# Fv mutants modelled against a putative transcriptional regulator

Target, a putative transcriptional regulator: MNANLAPKKLRVRASVLDQARRLCGFTSDEQLGAELGLSSTTVRNLRHGRTSPTLITALKISRLAGVPIEGLIVEQADESAPAA

Starting Fv, numbered sequentially along each chain: VH: EVQLVESGPALVKPTQTLTLTCSFSGFSLSTIGVILSWIRQPPGKALEWLALIMSLSSSYYITYSSSLKTRLTISKDTSKSQVVLTMTNMDPVDTATYYCARSLPDFENNSYYVDLWGRGTLVTVSS VL: QPVLTQPPSASGTPGQRVTISCSGSSSNIGGYGASWYQQVPGTAPKLLIYGNSDRPSGVPDRFSGSKSATSASLAISGLQSEDEADYYCAAFDSSLSDAVVFGGGTKLTVL

Structure prediction before any mutation:
Amino acid sequence: MNANLAPKKLRVRASVLDQARRLCGFTSDEQLGAELGLSSTTVRNLRHGRTSPTLITALKISRLAGVPIEGLIVEQADESAPAA
Amino acid sequence: EVQLVESGPALVKPTQTLTLTCSFSGFSLSTIGVILSWIRQPPGKALEWLALIMSLSSSYYITYSSSLKTRLTISKDTSKSQVVLTMTNMDPVDTATYYCARSLPDFENNSYYVDLWGRGTLVTVSS
Amino acid sequence: QPVLTQPPSASGTPGQRVTISCSGSSSNIGGYGASWYQQVPGTAPKLLIYGNSDRPSGVPDRFSGSKSATSASLAISGLQSEDEADYYCAAFDSSLSDAVVFGGGTKLTVL
Repeated sequence: MNANLAPKKLRVRASVLDQARRLCGFTSDEQLGAELGLSSTTVRNLRHGRTSPTLITALKISRLAGVPIEGLIVEQADESAPAA
Repeated sequence: EVQLVESGPALVKPTQTLTLTCSFSGFSLSTIGVILSWIRQPPGKALEWLALIMSLSSSYYITYSSSLKTRLTISKDTSKSQVVLTMTNMDPVDTATYYCARSLPDFENNSYYVDLWGRGTLVTVSS
Repeated sequence: QPVLTQPPSASGTPGQRVTISCSGSSSNIGGYGASWYQQVPGTAPKLLIYGNSDRPSGVPDRFSGSKSATSASLAISGLQSEDEADYYCAAFDSSLSDAVVFGGGTKLTVL
């Protein structure tokens, strides 16, 4: 068990945002943003890997997309966005 | 009964490593969004957050205060309801009451709040 | 230098209303819910308010919280002698890796 210690970062994949939209019936990032309490610009920044979500935002996205929170965590040394 | 109990040494010498244990009961750390934190308070001074741990399905999400992260380690024994904080290279300025605390999410207000505090344990760092 | 600024002290007489301010920024109170804690000397803190204005079970309704822009406020009406304690505000801060940032605390004296 390695519960270490390497810095971790929250990262949202575009595919996770698409899954949240699909499950909620949203047709735009504006609708998804309204549900998350975020602007559509903020959602697009998350989608393109420009920014990291807060922990609470990540938990909301995890719930809406039906994706475990683990799927939104990357190690900090790996700054590249996962492929969509 | 939901409880948090801190244990560890009352006295530590400078340069030594502090190890504190938080024993918890009456709740599960694997409940989604539940955080266990370490918070300290030097005598007569303000509260300072140190670290948090949140359960994942097969591992943990852990973060540390940016100013102290090189000195702090959280660990958890999967067989026990305990969380352990290790702090290296103790100095007299680290003298404080150390608290274990549970935080819960408030999704509506995009926040976390501490809903339960342990009694705290005073750690004095002195030669 | 706490990220959240509170007056170091406040006072009132029994029955009065006292308010305690907590000044933050857009990276904390401006974007995230504030919480308030009461600490009687020699004891652990206790939650009074979360989500800016919500009271947990067991906290009297004479304690109330509010938020305006980047500031939070705790109000205590019908002040009682047992309200003499230290009061801390807290909020998440997105510019720091911390889960909760605490104010410097306000010592309330009941005269």

None of these antibodies has been made or assayed; all structures and effects on binding are predictions.

## Mutant 1

With VH S59D + VH N109Y + VH N110Q + VL A34V, predicted affinity rises over the starting design. In CDR-H2, VH Asp59 forms a salt bridge with target Lys8, where serine had no lasting contact, and VH Leu56 and Tyr61 now also pack against that lysine. In CDR-H3, VH residue 110 trades a hydrogen bond to target Lys60 for one to the Glu35 backbone, plus packing on Leu36. The other mutated positions make no persistent contact before or after. The charge pair plausibly helps, but no mutation is isolated. All four carry forward as the current lead.

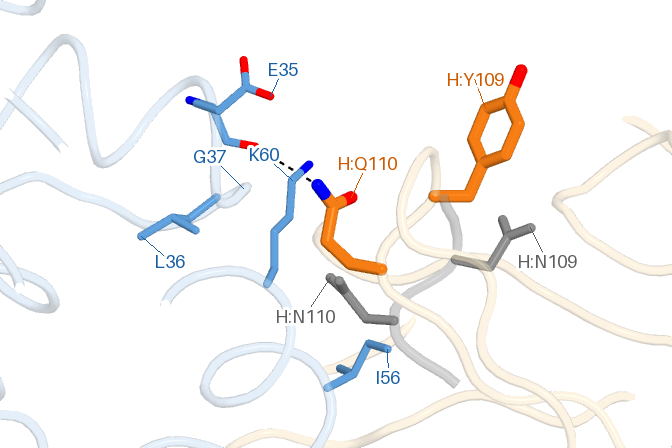
VH N110Q + VH N109Y near target Glu35, Leu36 and Lys60, with old side chains gray, new ones orange and target residues blue. Only one of the repeated predictions is pictured each time, with dashes for its possible hydrogen bonds; the description keeps to bonds found in a majority of the models.

## Mutant 2

VH M54L is predicted to be deleterious. The CDR-H2 methionine rests against target Leu55, whereas leucine only grazes Leu55, Leu59 and Ile69. Packing is also lost between VH Leu56 and target Lys8, VH Gln110 and target Leu36, and VH Tyr112 and target Leu59. The shorter, branched side chain may fit less well in this background. Methionine stays.

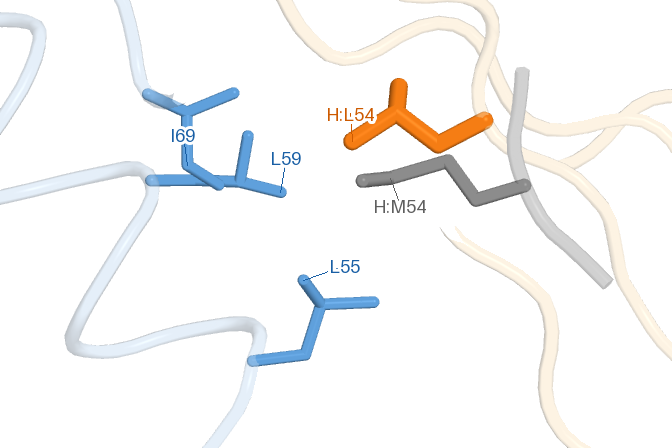
VH M54L with target Leu55, Leu59 and Ile69.

## Mutant 3

Predicted binding is far weaker with VH I35M + VH L56E + VH D59I + VH Y112E, and the mutant is dropped. No reliable pose emerges, so only the former contacts offer clues. VH Ile59 cannot keep the salt bridge to target Lys8, and VH Glu56 would bring a like charge near target Glu70. VH Glu112 replaces a ring lying against hydrophobic target Leu55, Ile56 and Leu59. VH Ile35, in CDR-H1, only brushed target Leu55.

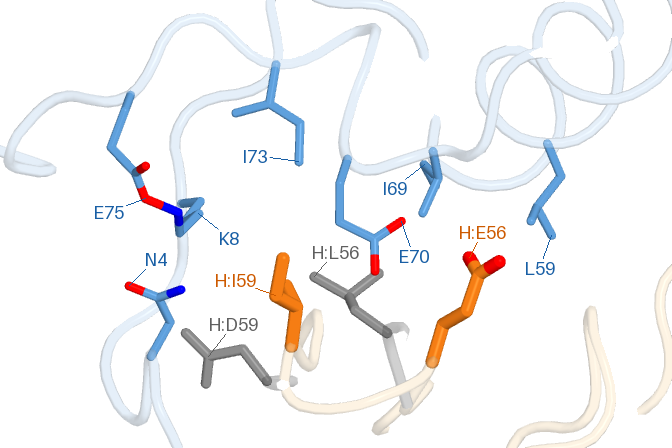
VH L56E + VH D59I with target Lys8, Glu70 and Ile73.

## Mutant 4

The modelled interface improves with VH G33A + VL F92T. In CDR-H1, the added methyl group of VH Ala33 packs against target Leu59, which glycine scarcely reached. In CDR-L3, the smaller VL Thr92 keeps phenylalanine's contact with target Thr54 but gives up Ile56. Filling a small hydrophobic gap could explain the gain, although the two effects cannot be separated. Both mutations join the current lead.

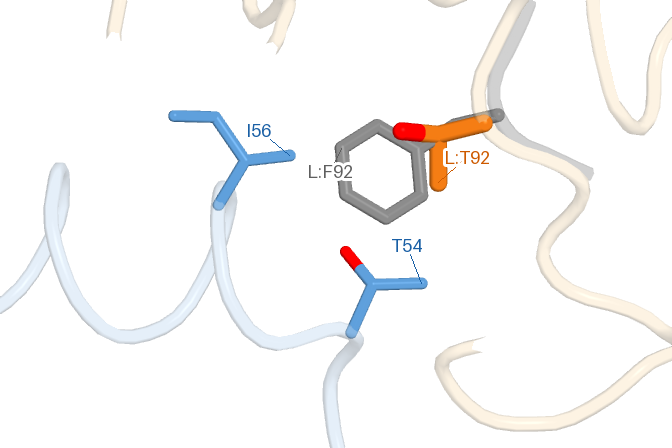
VL F92T with target Thr54 and Ile56.

## Mutant 5

VH L56F + VH F107I + VH Y112D + VL Y32S is predicted to be strongly deleterious and is set aside. The complex cannot be modelled with confidence. In the current lead, VH Phe107, VH Tyr112 and VL Tyr32 all pack against target Ile56, and VL Tyr32 also hydrogen-bonds to target Thr54. Removing these rings probably strips cover from the hydrophobic helix face, while VH Phe56 may crowd target Glu70 and Ile73.

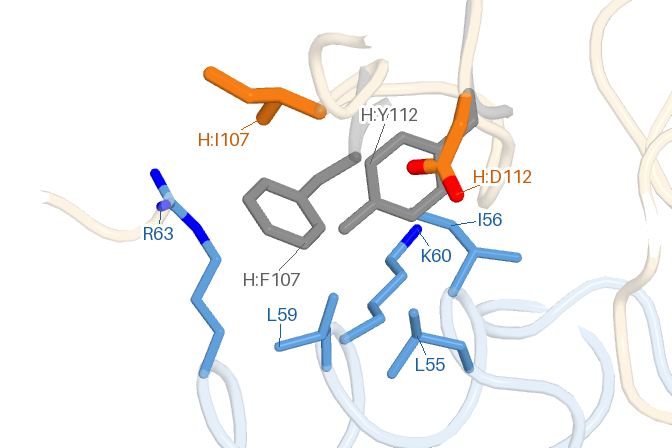
VH F107I + VH Y112D laid onto the earlier pose, with target Leu55, Ile56, Leu59 and Lys60.

## Mutant 6

VH M54L, now alongside VH Ala33 and VL Thr92, is predicted to be beneficial. Methionine packed on target Leu55 and Leu59; leucine packs on Leu55 and Ile69, and the pose shifts. VH Leu56 moves from target Ile73 to Ile69, VH Asp59 picks up Ile73, and VH Tyr60 hydrogen-bonds to the backbone of target Ala6. VH Ala33 loses its packing on target Leu59, and VH Ser57 its backbone hydrogen bond with target Glu70.

The contrast with mutant 2 suggests that leucine's value depends on its surroundings, perhaps because the intervening mutations permit this pose. This mutant becomes the current lead.

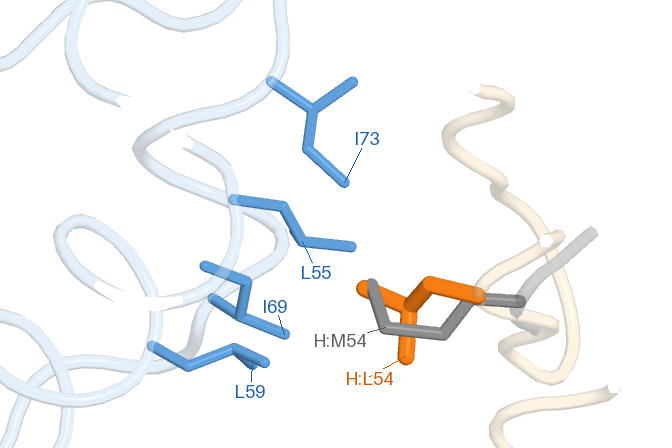
VH M54L with target Leu55, Leu59, Ile69 and Ile73.

## Mutant 7

Predicted affinity falls sharply with VH S55P + VH F107R + VH Q110L + VL S95F, leaving the current lead unchanged. There is no credible pose. VH Phe107 lay against target Ile56, Leu59, Lys60 and Arg63, so arginine may both lose hydrophobic packing and meet repulsion. The other original residues had little or no target contact, though proline could distort CDR-H2.

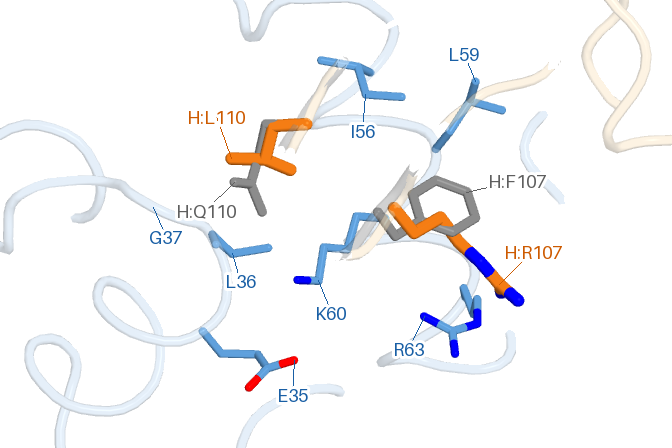
VH F107R + VH Q110L laid onto the earlier pose, with target Ile56, Leu59, Lys60 and Arg63.

## Mutant 8

With VH L54M + VH Q110N + VH Y112H + VL G33A, the modelled interface deteriorates markedly. VH Asn110 hydrogen-bonds to target Thr57, Lys60 and the backbone of Leu36 and Gly37, where glutamine was only loosely engaged. However, VH His112 hardly reaches target Ile56, losing tyrosine's packing and hydrogen bond to its backbone. VH Met54 returns from target Ile69 to Leu59, the pose shifts, and VH Tyr60 releases target Ala6. VL residue 33 remains without stable contact. The new hydrogen bonds apparently cannot offset the losses, and nothing carries forward.

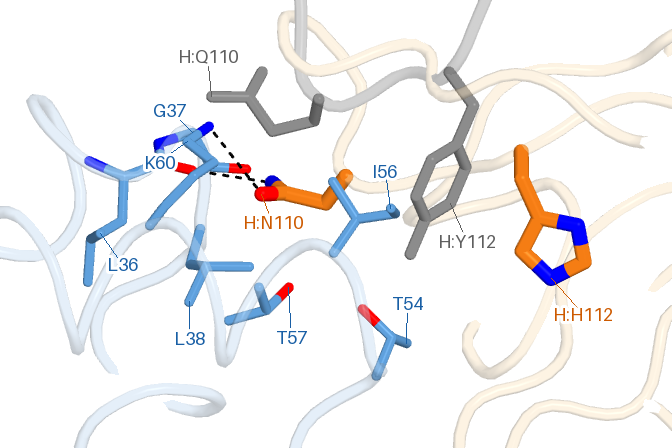
VH Q110N + VH Y112H with target Leu36, Gly37, Ile56, Thr57 and Lys60.

## Mutant 9

For VH I53M + VH P105V + VH F107M + VH Y112S, predicted binding is much weaker. VH Met107 keeps target Leu59, Lys60 and Arg63 but loses Ile56 and the backbone hydrogen bond with Lys60. VH Ser112 still touches target Ile56, without tyrosine's hydrogen bond. VH Val105 gains target Leu59, and VH residue 53 stays marginal beside target Leu5. Losing the rings, or proline's restraint on CDR-H3, may outweigh the added packing. The current lead stands.

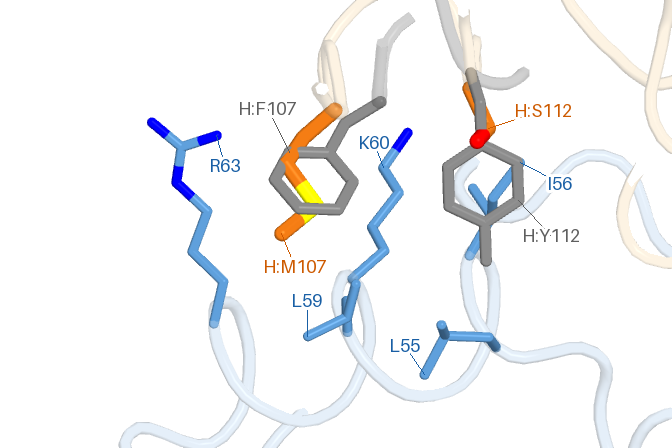
VH F107M + VH Y112S with target Ile56, Leu59, Lys60 and Arg63.

## Mutant 10

VH L56P + VH Y60H makes predicted affinity fall steeply and is not kept. No dependable pose is found. VH Leu56 packed against target Ile69 and Glu70, while VH Tyr60 lay along target Leu5, Ala6 and Lys8. Proline may bend CDR-H2, and the smaller, more polar histidine may cover the target's N-terminal segment poorly.

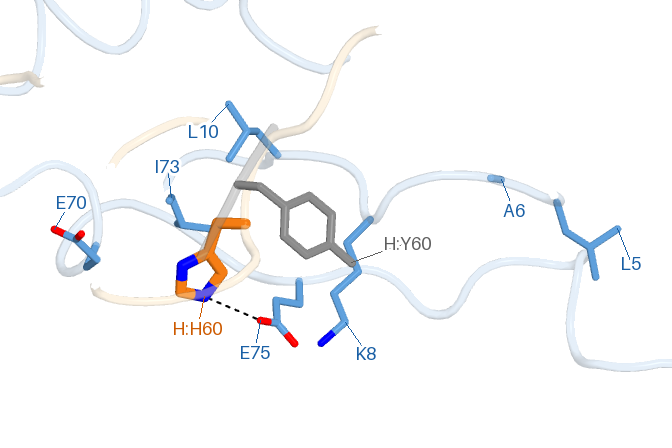
VH Y60H with target Leu5, Ala6 and Lys8.

## Mutant 11

VH Y60Q + VH D106V + VH F107Q + VH S111R is predicted to be highly deleterious and is discarded. The binding mode becomes uncertain. Flexible, polar glutamines replace the rings against both the target's N-terminal segment and its Ile56–Arg63 helix face, probably costing packing at each. VH Asp106 and Ser111 only skimmed target Ile56.

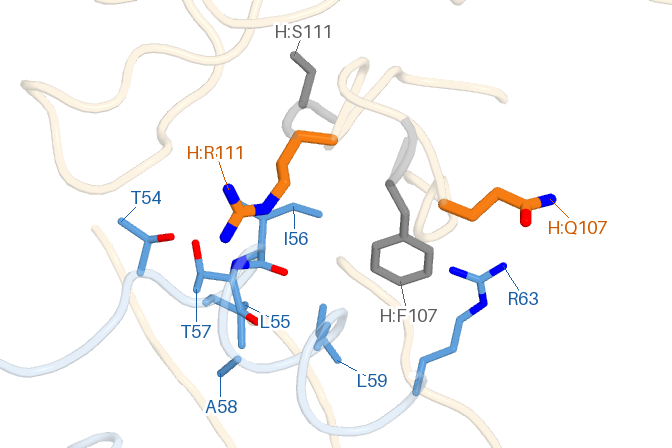
VH F107Q + VH S111R laid onto the earlier pose, with target Ile56, Leu59 and Arg63.

## Mutant 12

With VH Y61K alone, predicted binding is far weaker, and no trustworthy pose remains. The CDR-H2 tyrosine spans target Lys8, Lys9 and Leu10 on a strand and Leu55 on a helix. Lysine lacks that broad surface and would put positive charge beside the target lysines, either of which could explain the loss. Tyrosine is retained.

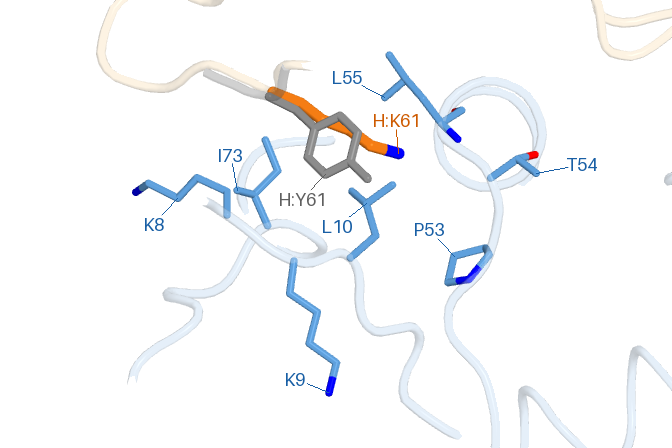
VH Y61K laid onto the earlier pose, with target Lys8, Lys9, Leu10 and Leu55.

## Mutant 13

The modelled interface deteriorates severely with VH L56F + VH D59M + VH F107Q + VH S111W, so the current lead stays. Without a reliable pose, the cause is uncertain. VH Met59 cannot pair its side chain electrostatically with target Lys8, and VH Gln107 removes the ring from target Ile56 and Leu59. The bulkier VH Phe56 and Trp111 may also clash.

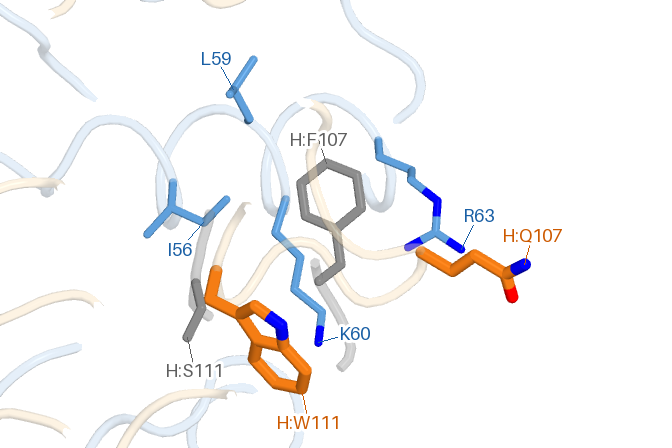
VH F107Q + VH S111W laid onto the earlier pose, with target Ile56, Leu59, Lys60 and Arg63.

## Mutant 14

VL S97G is predicted to be essentially neutral. The CDR-L3 serine had no lasting contact, and glycine merely brushes target Thr54. Neighboring VL Asp98 gains packing on target Thr54 and Leu55 and a hydrogen bond to the Leu55 backbone. Why these bring no net benefit is unclear. Serine is kept.

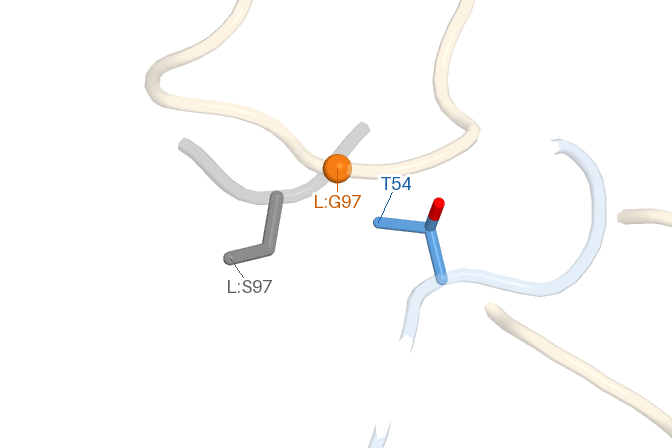
VL S97G with target Thr54.

## Mutant 15

Predicted affinity falls greatly with VH L54G + VH F107G + VH Q110V + VH Y112K, and the mutant is not adopted. It cannot be placed reliably on the target. The glycines remove side chains that covered target Leu55, Ile56, Leu59 and Ile69, and may loosen both loops. VH Lys112 would set a charge beside hydrophobic target Ile56, while VH Gln110 had little contact to lose.

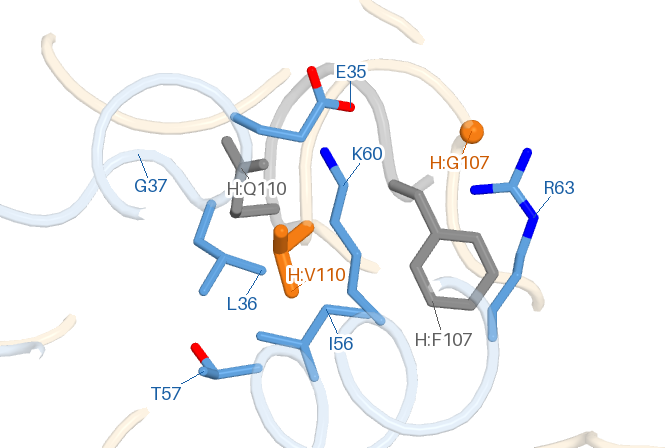
VH F107G + VH Q110V laid onto the earlier pose, with target Leu36, Ile56, Lys60 and Arg63.

## Final design and target preferences

The best design is mutant 6, carrying VH G33A + VH M54L + VH S59D + VH N109Y + VH N110Q + VL A34V + VL F92T. Its interface is modelled with confidence, and its predicted binding is far stronger than that of the starting Fv.

Final sequence: VH: EVQLVESGPALVKPTQTLTLTCSFSGFSLSTIAVILSWIRQPPGKALEWLALILSLSSDYYITYSSSLKTRLTISKDTSKSQVVLTMTNMDPVDTATYYCARSLPDFEYQSYYVDLWGRGTLVTVSS VL: QPVLTQPPSASGTPGQRVTISCSGSSSNIGGYGVSWYQQVPGTAPKLLIYGNSDRPSGVPDRFSGSKSATSASLAISGLQSEDEADYYCAATDSSLSDAVVFGGGTKLTVL

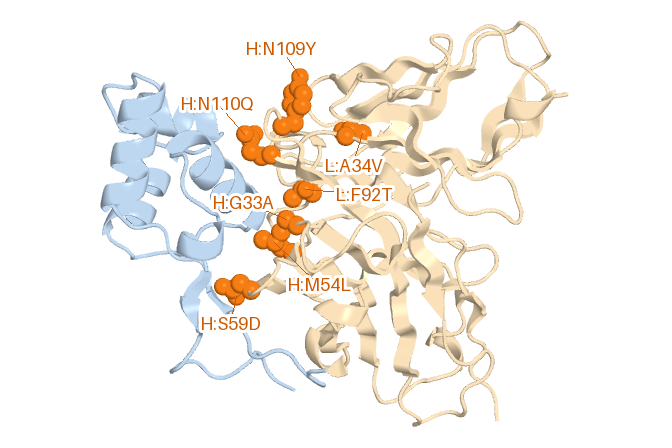
The final complex, with the target pale blue, the binder pale orange and side chains that differ from the start as orange spheres.

The predictions favor aromatic and aliphatic cover of the target's hydrophobic surface. VH Tyr61, which bridges target Lys8–Leu10 and Leu55, has the clearest support from a single mutation. VH Phe107 and Tyr112 cover the helix around target Ile56, and every mutant replacing either has much weaker predicted binding, though always with other mutations present. VH Leu54 suits target Leu55 and Ile69 in the background containing VH Ala33 and VL Thr92, with VH Leu56 alongside.

At the polar edge, the models favor an acidic VH residue 59 opposite target Lys8. VH Tyr60 and the framework residues VH Ile62, Thr73 and Ser75 hold the target's N-terminal loop.

The predictions argue against shrinking or charging the aromatic positions, placing like charges near target Lys8, Lys60 or Glu70, and putting proline into CDR-H2, although most of this evidence comes from combined mutations. Extra hydrogen bonds at the rim do not by themselves ensure stronger predicted binding.